The target is a MerR family transcriptional regulator from Pseudomonadota.

Target sequence: MPPSTWTISDLAREFAITPRTIRFYEDQGIVSPARDGRNRVYGTRDRTRLKLALRGKRLGLQLSEIRALIDMYESPVDTASQLREYLNVLARHRAQLEQQRRDIDETLQEIENQEINCRELLAHGRVIP

Starting binder sequence: GDPDLSPEEFLAKLQGTIDRLRPYLYTNMLAFITIMFGSQSPEEIEQEVKEYVADLLWQYRERQIRKYLRALGLGGSPEEAAADAAADAQ

The two are predicted to dock like this:
């Protein structure tokens, strides 16, 4: 039974991305569509790999990291080793996100402080030179 | 080697290889896709994994058939052979 197939337009519409982005992912090895004349034909593997790539990008992973993880899981090797490696990737990324969160929190506090100062100047009718 | 096999023997051997690979690929991809798409229902995740592995193995099967036909002198272009070799190395 032949697998389901999609066009580039089908995938672009489904995931709300541009065909140019999908071609970029092809260049990066995320998807590897077959050709039917001039048209690219994407299978279920391509569609799922695209979904995985978009999910990984949302988590802040680089495309090379995402590709390596997907390719690792396509290998018929020890699942426990693969899961441990994925945990290491996730831990590193979590640490990066936690640092970004701290930076955001500090910026939000400064904004709040500036808002308080502005409101106090307006309430008291003073202009500070 | 494989060119010495009849088409029937080749296909049986190939199917045996595919059947041995399927459970490992399914287990690995189920773990990964469950982690990445855990908000989807378990049924949707399992179906997507089955289809992913089926497509992966179907592509592998087609490459191996083309390779066998080329070894018999019945196969396509050098460009096709190079693309198949690159995909198999992955």
């Amino acid at each position: 039974m032949p697998p389901s197939t999609w066009t580039i337009s089908d995938l672009a519409r489904e995931f709300a991305i541009t065909p140019r982005t999908i071609r970029f992912y092809e260049d990066q090895g995320i998807v590897s569509p077959a050709r039917d004349g001039r048209n690219r034909v994407y299978g279920t593997r391509d569609r799922t790999r695209l979904k995985l790539a978009l999910r990984g990008k949302r988590l802040g992973l680089q495309l090379s990291e995402i590709r390596a993880l997907i390719d690792m899981y396509e290998s018929p090797v020890d699942t426990a080793s693969q899961l441990r490696e994925y945990l290491n990737v996730l831990a590193r990324h979590r640490a990066q996100l936690e640092q970004q969160r701290r930076d955001i929190d500090e910026t939000l506090q400064e904004i709040e402080n500036q808002e308080i100062n502005c409101r106090e100047l307006l309430a008291h009718g003073r202009v500070i030179p | 080697g494989d060119p010495d096999l009849s088409p029937e023997e080749f296909l049986a051997k190939l199917q045996g290889t595919i059947d041995r690979l399927r459970p490992y690929l399914y287990t690995n991809m189920l773990a990964f896709i469950t982690i990445m798409f855990g908000s989807q229902s378990p049924e949707e995740i399992e179906q997507e994994v089955k289809e992913y592995v089926a497509d992966l193995l179907w592509q592998y099967r087609e490459r191996q058939i083309r390779k066998y036909l080329r070894a018999l002198g019945l196969g396509g272009s050098p460009e096709e052979a190079a693309a198949d070799a690159a995909a198999d190395a992955q």

All structures and effects on binding described here are computed estimates, and none has been tested experimentally.

## Mutant 1

The binder takes glutamate in place of Pro3, isoleucine in place of Tyr24 and leucine in place of Phe32. The calculation favors the set, which is carried forward. Glu3 makes no lasting target contact, Ile24 still meets target Pro76, and Leu32 keeps the ring's contacts with target Leu52, Leu69, Ile70 and Tyr73. Binder Ile33 and Met36 gain packing against target Thr48 and Leu59, respectively. Smaller hydrophobic side chains may let the helix settle closer, though no single edit can be credited.

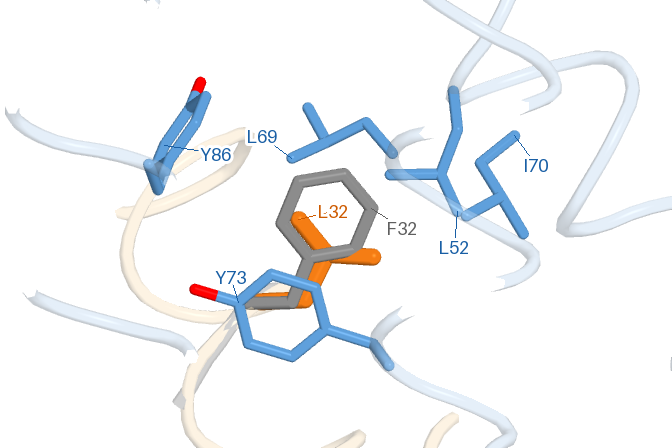
Leucine (orange) in place of Phe32 (gray), with target Leu52, Leu69, Ile70 and Tyr73 (blue). Throughout, dashed lines are the polar contacts of just the one model drawn; a bond that most other predictions lack is treated as absent in the text.

## Mutant 2

Tryptophan in place of Met29, glycine in place of Leu32 and methionine in place of Gln40 are together predicted to be severely damaging. No reliable complex emerges. Glycine would strip away hydrophobic packing, tryptophan may crowd target Tyr73 and Glu74, and methionine would lose the hydrogen bond to target Lys51.

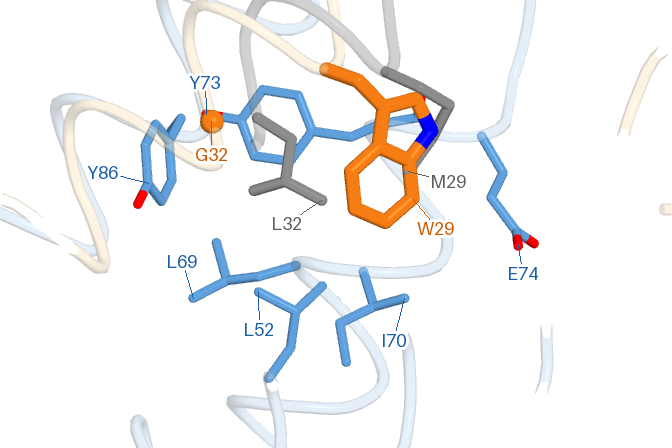
Tryptophan in place of Met29 and glycine in place of Leu32, near target Leu52, Tyr73 and Glu74.

## Mutant 3

This mutant has arginine in place of Leu25 and leucine in place of Gln59. It is strongly disfavored, and its placement is uncertain. Binder Leu25 lies against target Glu74, while binder Gln59 only grazes target Arg45. Despite the nearby acid, a long charged side chain may fit poorly at position 25.

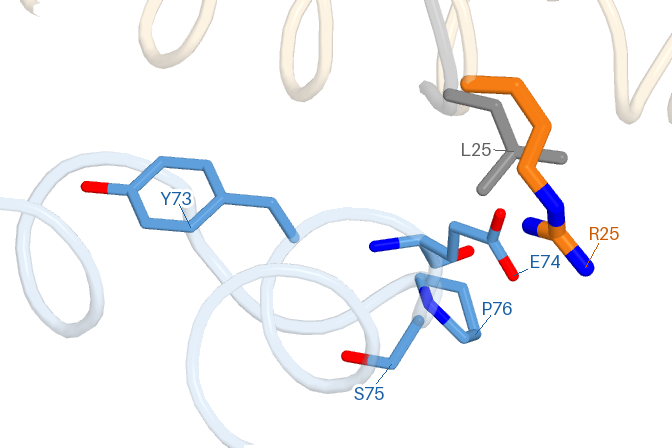
Arginine in place of Leu25, beside target Tyr73, Glu74 and Pro76.

## Mutant 4

With isoleucine in place of Met36 and arginine in place of both Glu48 and Glu51, the binder is heavily disfavored. The model cannot dock it convincingly. Binder Glu48 normally forms a salt bridge with target Lys51, so charge reversal plausibly brings repulsion. Branched isoleucine may also lack methionine's reach toward target Leu59.

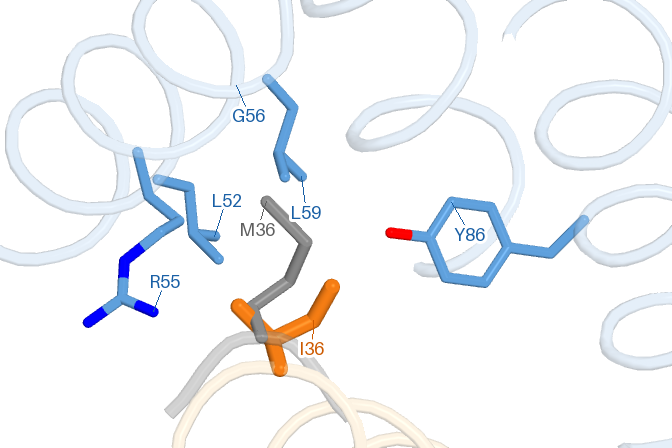
Isoleucine in place of Met36, overlaid on the earlier pose near target Leu52, Arg55 and Leu59.

## Mutant 5

Arginine in place of Leu25 returns, now with isoleucine in place of Leu32. The predicted damage is large, and no dependable binding mode appears. Arginine is a suspect shared with mutant 3, but isoleucine's branching near the backbone could also disturb packing around target Ile70 and Tyr73.

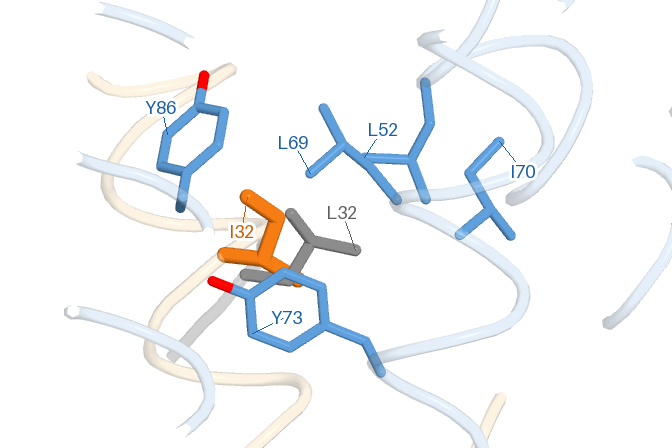
Isoleucine in place of Leu32, among target Leu52, Leu69, Ile70 and Tyr73.

## Mutant 6

The edits are tyrosine in place of Gln40, threonine in place of Tyr52 and lysine in place of Gln90. The calculation strongly disfavors them and leaves the complex unresolved. Binder Tyr52 spans target Arg45, Thr48 and Arg49 and hydrogen-bonds to target Glu74, probably beyond threonine's reach. The glutamines' hydrogen bonds to target Lys51 and Asp71 are also at risk.

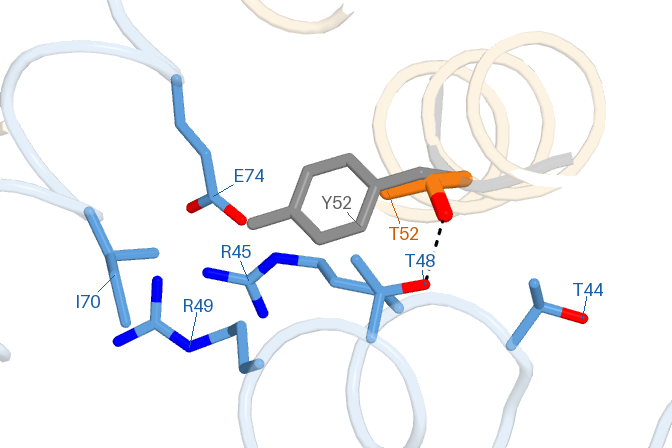
Threonine in place of Tyr52, facing target Arg45, Thr48, Arg49 and Glu74.

## Mutant 7

Alanine in place of Met36, with valine in place of Glu51, is predicted to be very damaging. Ala36 retains the backbone hydrogen bond to target Arg55 but loses the packing against target Leu52, Arg55 and Leu59. Val51 still touches target Thr44, although binder Asp55 lets go of that residue. Either loss could contribute.

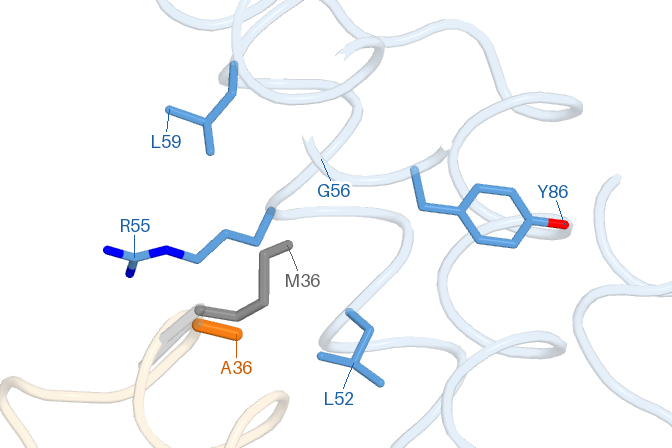
Alanine in place of Met36, near target Leu52, Arg55 and Leu59.

## Mutant 8

Here the binder carries glutamine in place of Met36, asparagine in place of Tyr52 and lysine in place of Gln90. It is sharply disfavored and yields no trustworthy structure of the complex. Putting polar amides at two packing positions likely weakens the modeled hold of both binder helices.

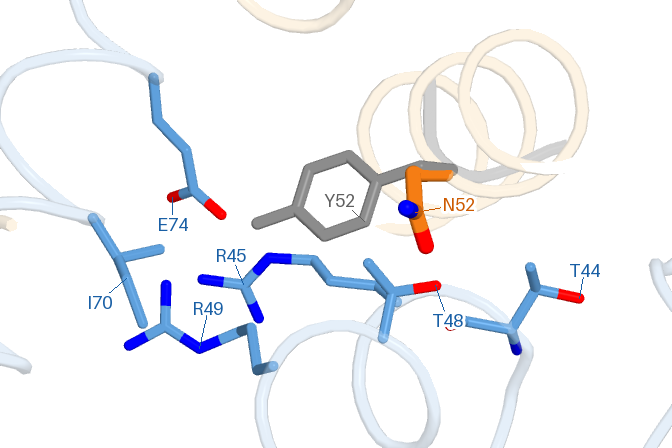
Asparagine in place of Tyr52, overlaid on the earlier pose near target Arg45, Arg49 and Glu74.

## Mutant 9

Lysine in place of Thr27 and leucine in place of Phe37 are predicted to be advantageous, and both join the best design so far. Lys27 gives up a marginal contact with target Thr79, while Leu37 meets target Lys51, Leu52 and Arg55 as the ring did. Binder Leu32 and Met36 lose touch with target Leu52 and Leu59, respectively. These contacts do not explain the gain.

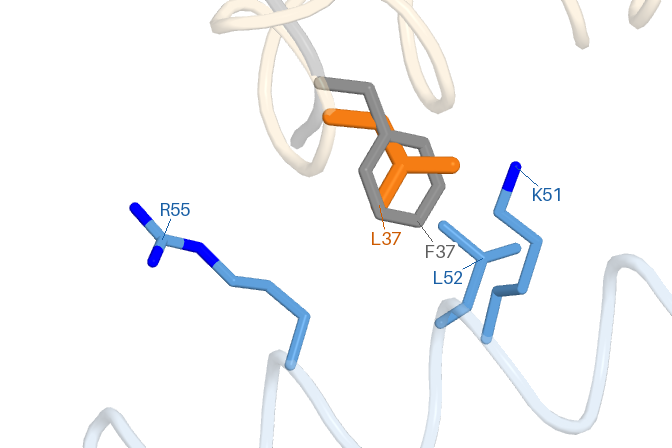
Leucine in place of Phe37, beside target Lys51, Leu52 and Arg55.

## Mutant 10

Valine in place of Asn28 comes with leucine in place of Glu51. The pair is strongly disfavored, with no settled binding geometry. Binder Asn28 hydrogen-bonds to target Thr79 and to the backbone of target Tyr73 and Ser75. Valine's side chain cannot do this, which may matter more than the change beside target Thr44.

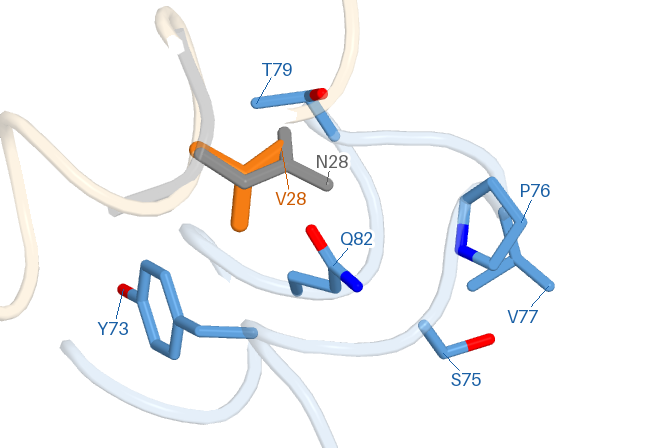
Valine in place of Asn28, overlaid on the earlier pose near target Tyr73, Ser75 and Thr79.

## Mutant 11

For isoleucine in place of Tyr52 and arginine in place of Gln90, the prediction is severe damage. The binder's position becomes uncertain. Its Gln90 only brushes the target beforehand, so losing the tyrosine ring and its hydrogen bond to target Glu74 is the likelier cause.

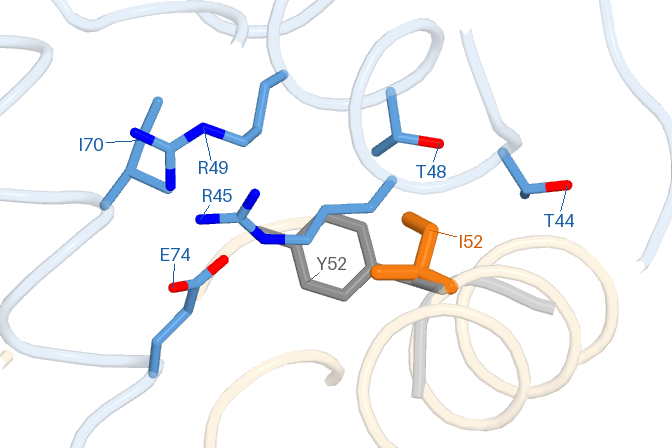
Isoleucine in place of Tyr52, overlaid on the earlier pose near target Arg45, Arg49 and Glu74.

## Mutant 12

This mutant combines valine in place of Gln40, lysine in place of Glu51 and serine in place of Asp55. It is heavily disfavored and cannot be placed reliably. Binder Asp55 accepts backbone hydrogen bonds from target Thr44 and Arg45 at the start of a helix, where negative charge is generally stabilizing. Serine may cap that helix poorly, and valine forfeits the hydrogen bond to target Lys51.

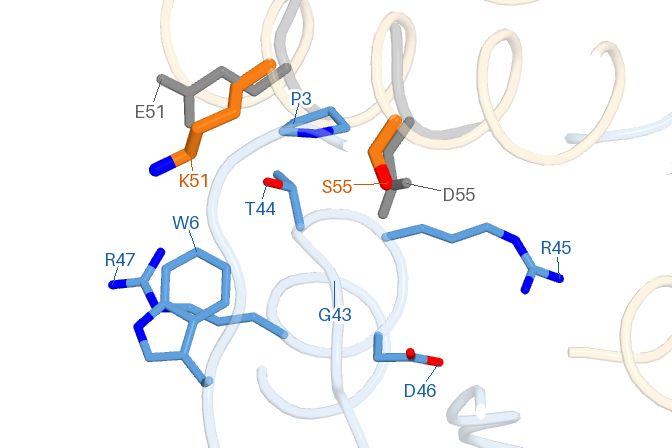
Serine in place of Asp55 and lysine in place of Glu51, overlaid on the earlier pose near target Thr44 and Arg45.

## Mutant 13

Proline in place of Gly38 comes with alanine in place of Val49. The calculation favors the pair, and both are kept. Pro38 just grazes target Arg55, Ala49 has no steady partner on the target, and binder Leu32 regains target Leu52. Proline may stiffen the loop, but its effect cannot be separated from alanine's.

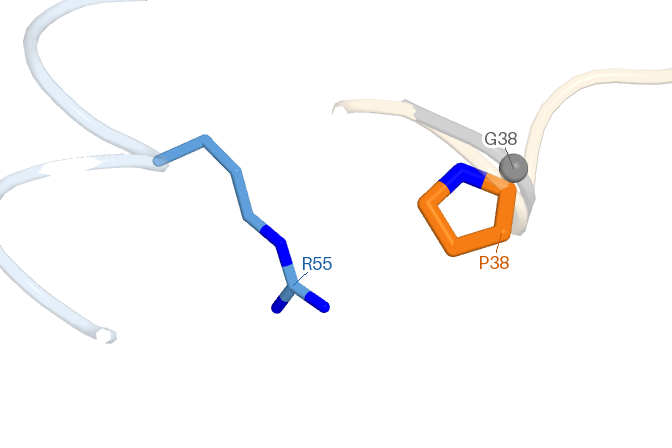
Proline in place of Gly38, near target Arg55.

## Mutant 14

Tryptophan in place of Asp55 and lysine in place of Gln90 are predicted to be highly damaging. Trp55 rests against target Arg45 but loses the helix-capping hydrogen bonds. Lys90 trades hydrogen bonds with target Asp71 and Glu74 for a position near target Arg45 and Arg49, where like charges probably repel.

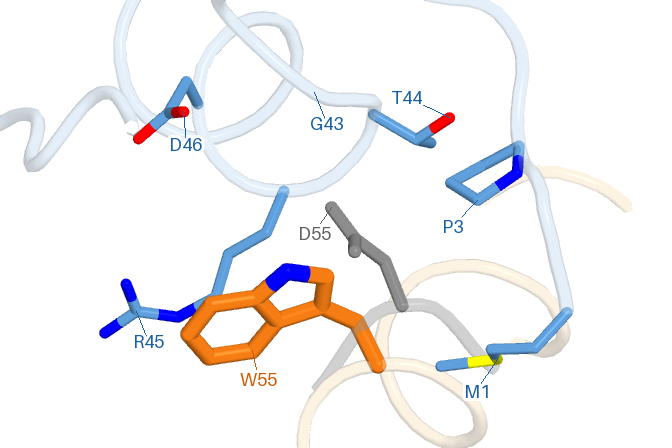
Tryptophan in place of Asp55, beside target Gly43, Thr44 and Arg45.

## Mutant 15

The binder receives methionine in place of Ile24, histidine in place of Leu32 and arginine in place of Met36. The result is strongly disfavored, without a credible docked arrangement. Histidine and arginine would bring polarity and charge to the hydrophobic surface around target Leu52, probably a greater cost than the change beside target Pro76.

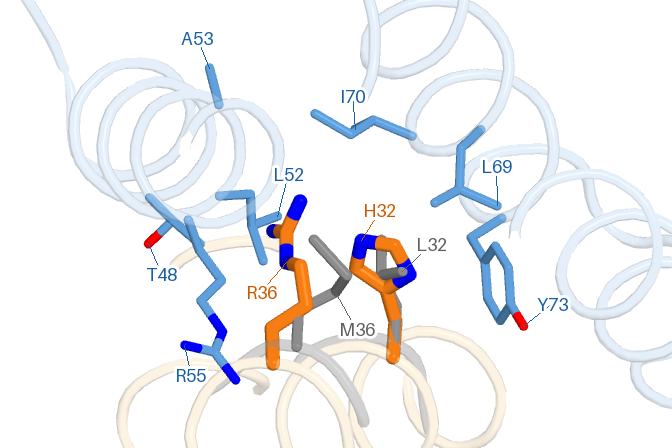
Histidine in place of Leu32 and arginine in place of Met36, overlaid on the earlier pose near target Leu52, Arg55 and Tyr73.

## Mutant 16

Tryptophan in place of Leu37, with aspartate in place of Glu48, is predicted to be damaging. Trp37 keeps target Lys51 and Arg55 but misses target Leu52. The shorter Asp48 preserves the salt bridge while losing the hydrogen bond and packing with target Thr48. Fit may therefore matter beyond bulk or charge.

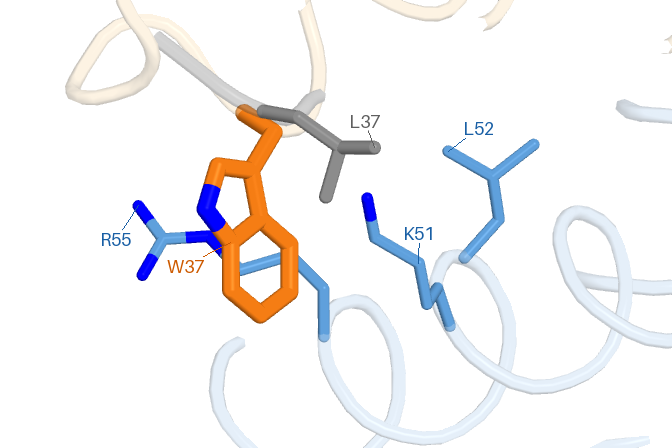
Tryptophan in place of Leu37, beside target Lys51, Leu52 and Arg55.

## Mutant 17

With proline in place of Tyr52 and tryptophan in place of Asp55, the design is sharply disfavored. No well-defined complex results. The edits remove both the tyrosine's contacts and the acidic cap, and proline may also distort the binder's second helix.

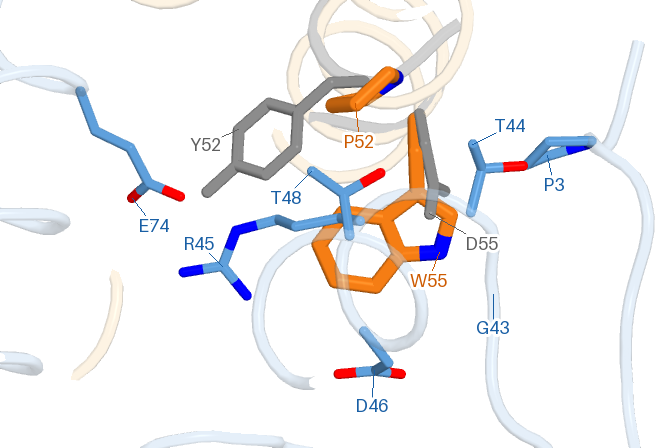
Proline in place of Tyr52 and tryptophan in place of Asp55, overlaid on the earlier pose near target Thr44, Arg45 and Glu74.

## Mutant 18

Leucine in place of Met36 and phenylalanine in place of Leu37 are disfavored by the calculation. Leu36 holds target Leu52 and Arg55 but no longer reaches target Leu59 or Tyr86, suggesting that methionine's length is useful. Phe37 keeps the same partners, though this partial reversal of mutant 9 may also contribute.

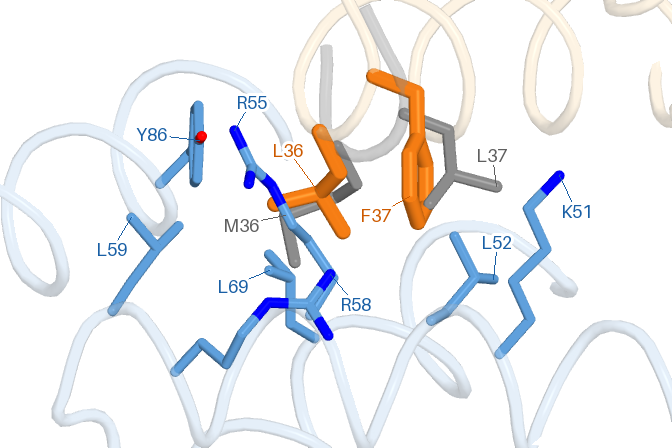
Leucine in place of Met36 and phenylalanine in place of Leu37, near target Leu52, Arg55, Leu59 and Tyr86.

## Mutant 19

Serine in place of Ala31 accompanies aspartate in place of Met36. The pair is predicted to be severely damaging. Ser31 stays at the fringe of target Tyr73 and Thr79. Asp36 keeps its backbone hydrogen bond but packs only against target Leu52, and binder Leu37 loses target Arg55. A short acid seems ill suited to this largely hydrophobic site.

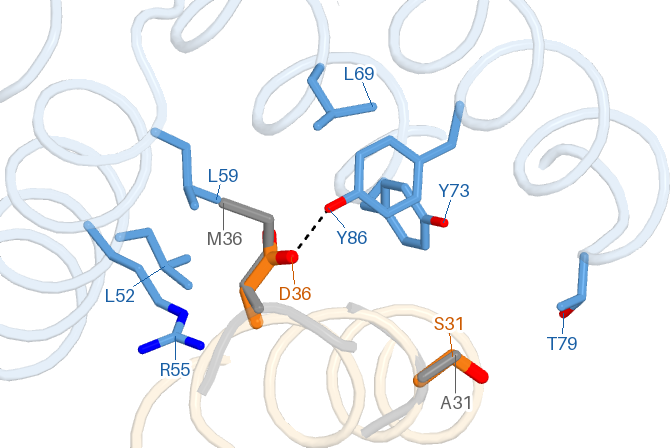
Aspartate in place of Met36 and serine in place of Ala31, near target Leu52, Arg55, Tyr73 and Thr79.

## What the predictions favor

The best design overall is mutant 13, which carries the edits of mutants 1 and 9 along with its own and is strongly favored over the start.

Final binder sequence: GDEDLSPEEFLAKLQGTIDRLRPILYKNMLALITIMLPSQSPEEIEQEAKEYVADLLWQYRERQIRKYLRALGLGGSPEEAAADAAADAQ

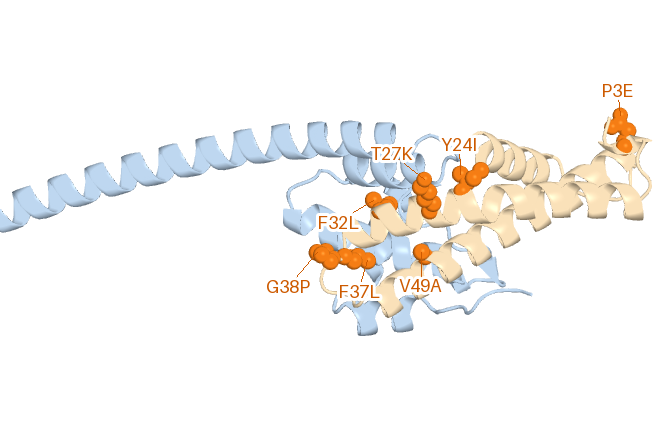
The final complex, with the target pale blue, the binder pale orange and side chains that differ from the start as orange spheres.

Every mutant combines edits, so preferences at single positions are inferences. Along the binder's first helix and the following loop, the predictions favor medium-sized hydrophobic side chains: Leu32 against target Leu52, Leu69, Ile70 and Tyr73, a flexible Met36 reaching target Leu59 and Tyr86, and leucine at position 37. Aliphatic residues at binder positions 21, 24 and 25 cover target Pro76, while binder Asn28 supplies an amide for the target's backbone.

On the second helix, the predictions favor specific polar contacts. Binder Glu48 reaches both Thr48 and Lys51 of the target, binder Tyr52 offers a ring and hydroxyl to target Arg49 and Glu74, and binder Asp55 caps the target helix at Thr44 and Arg45.

The calculations argue against combinations that shorten Met36, make positions 32 or 36 polar, put arginine at 25 or positive charge at 48, 51 or 90, or remove the hydrogen-bonding groups at 28, 40, 52 and 55.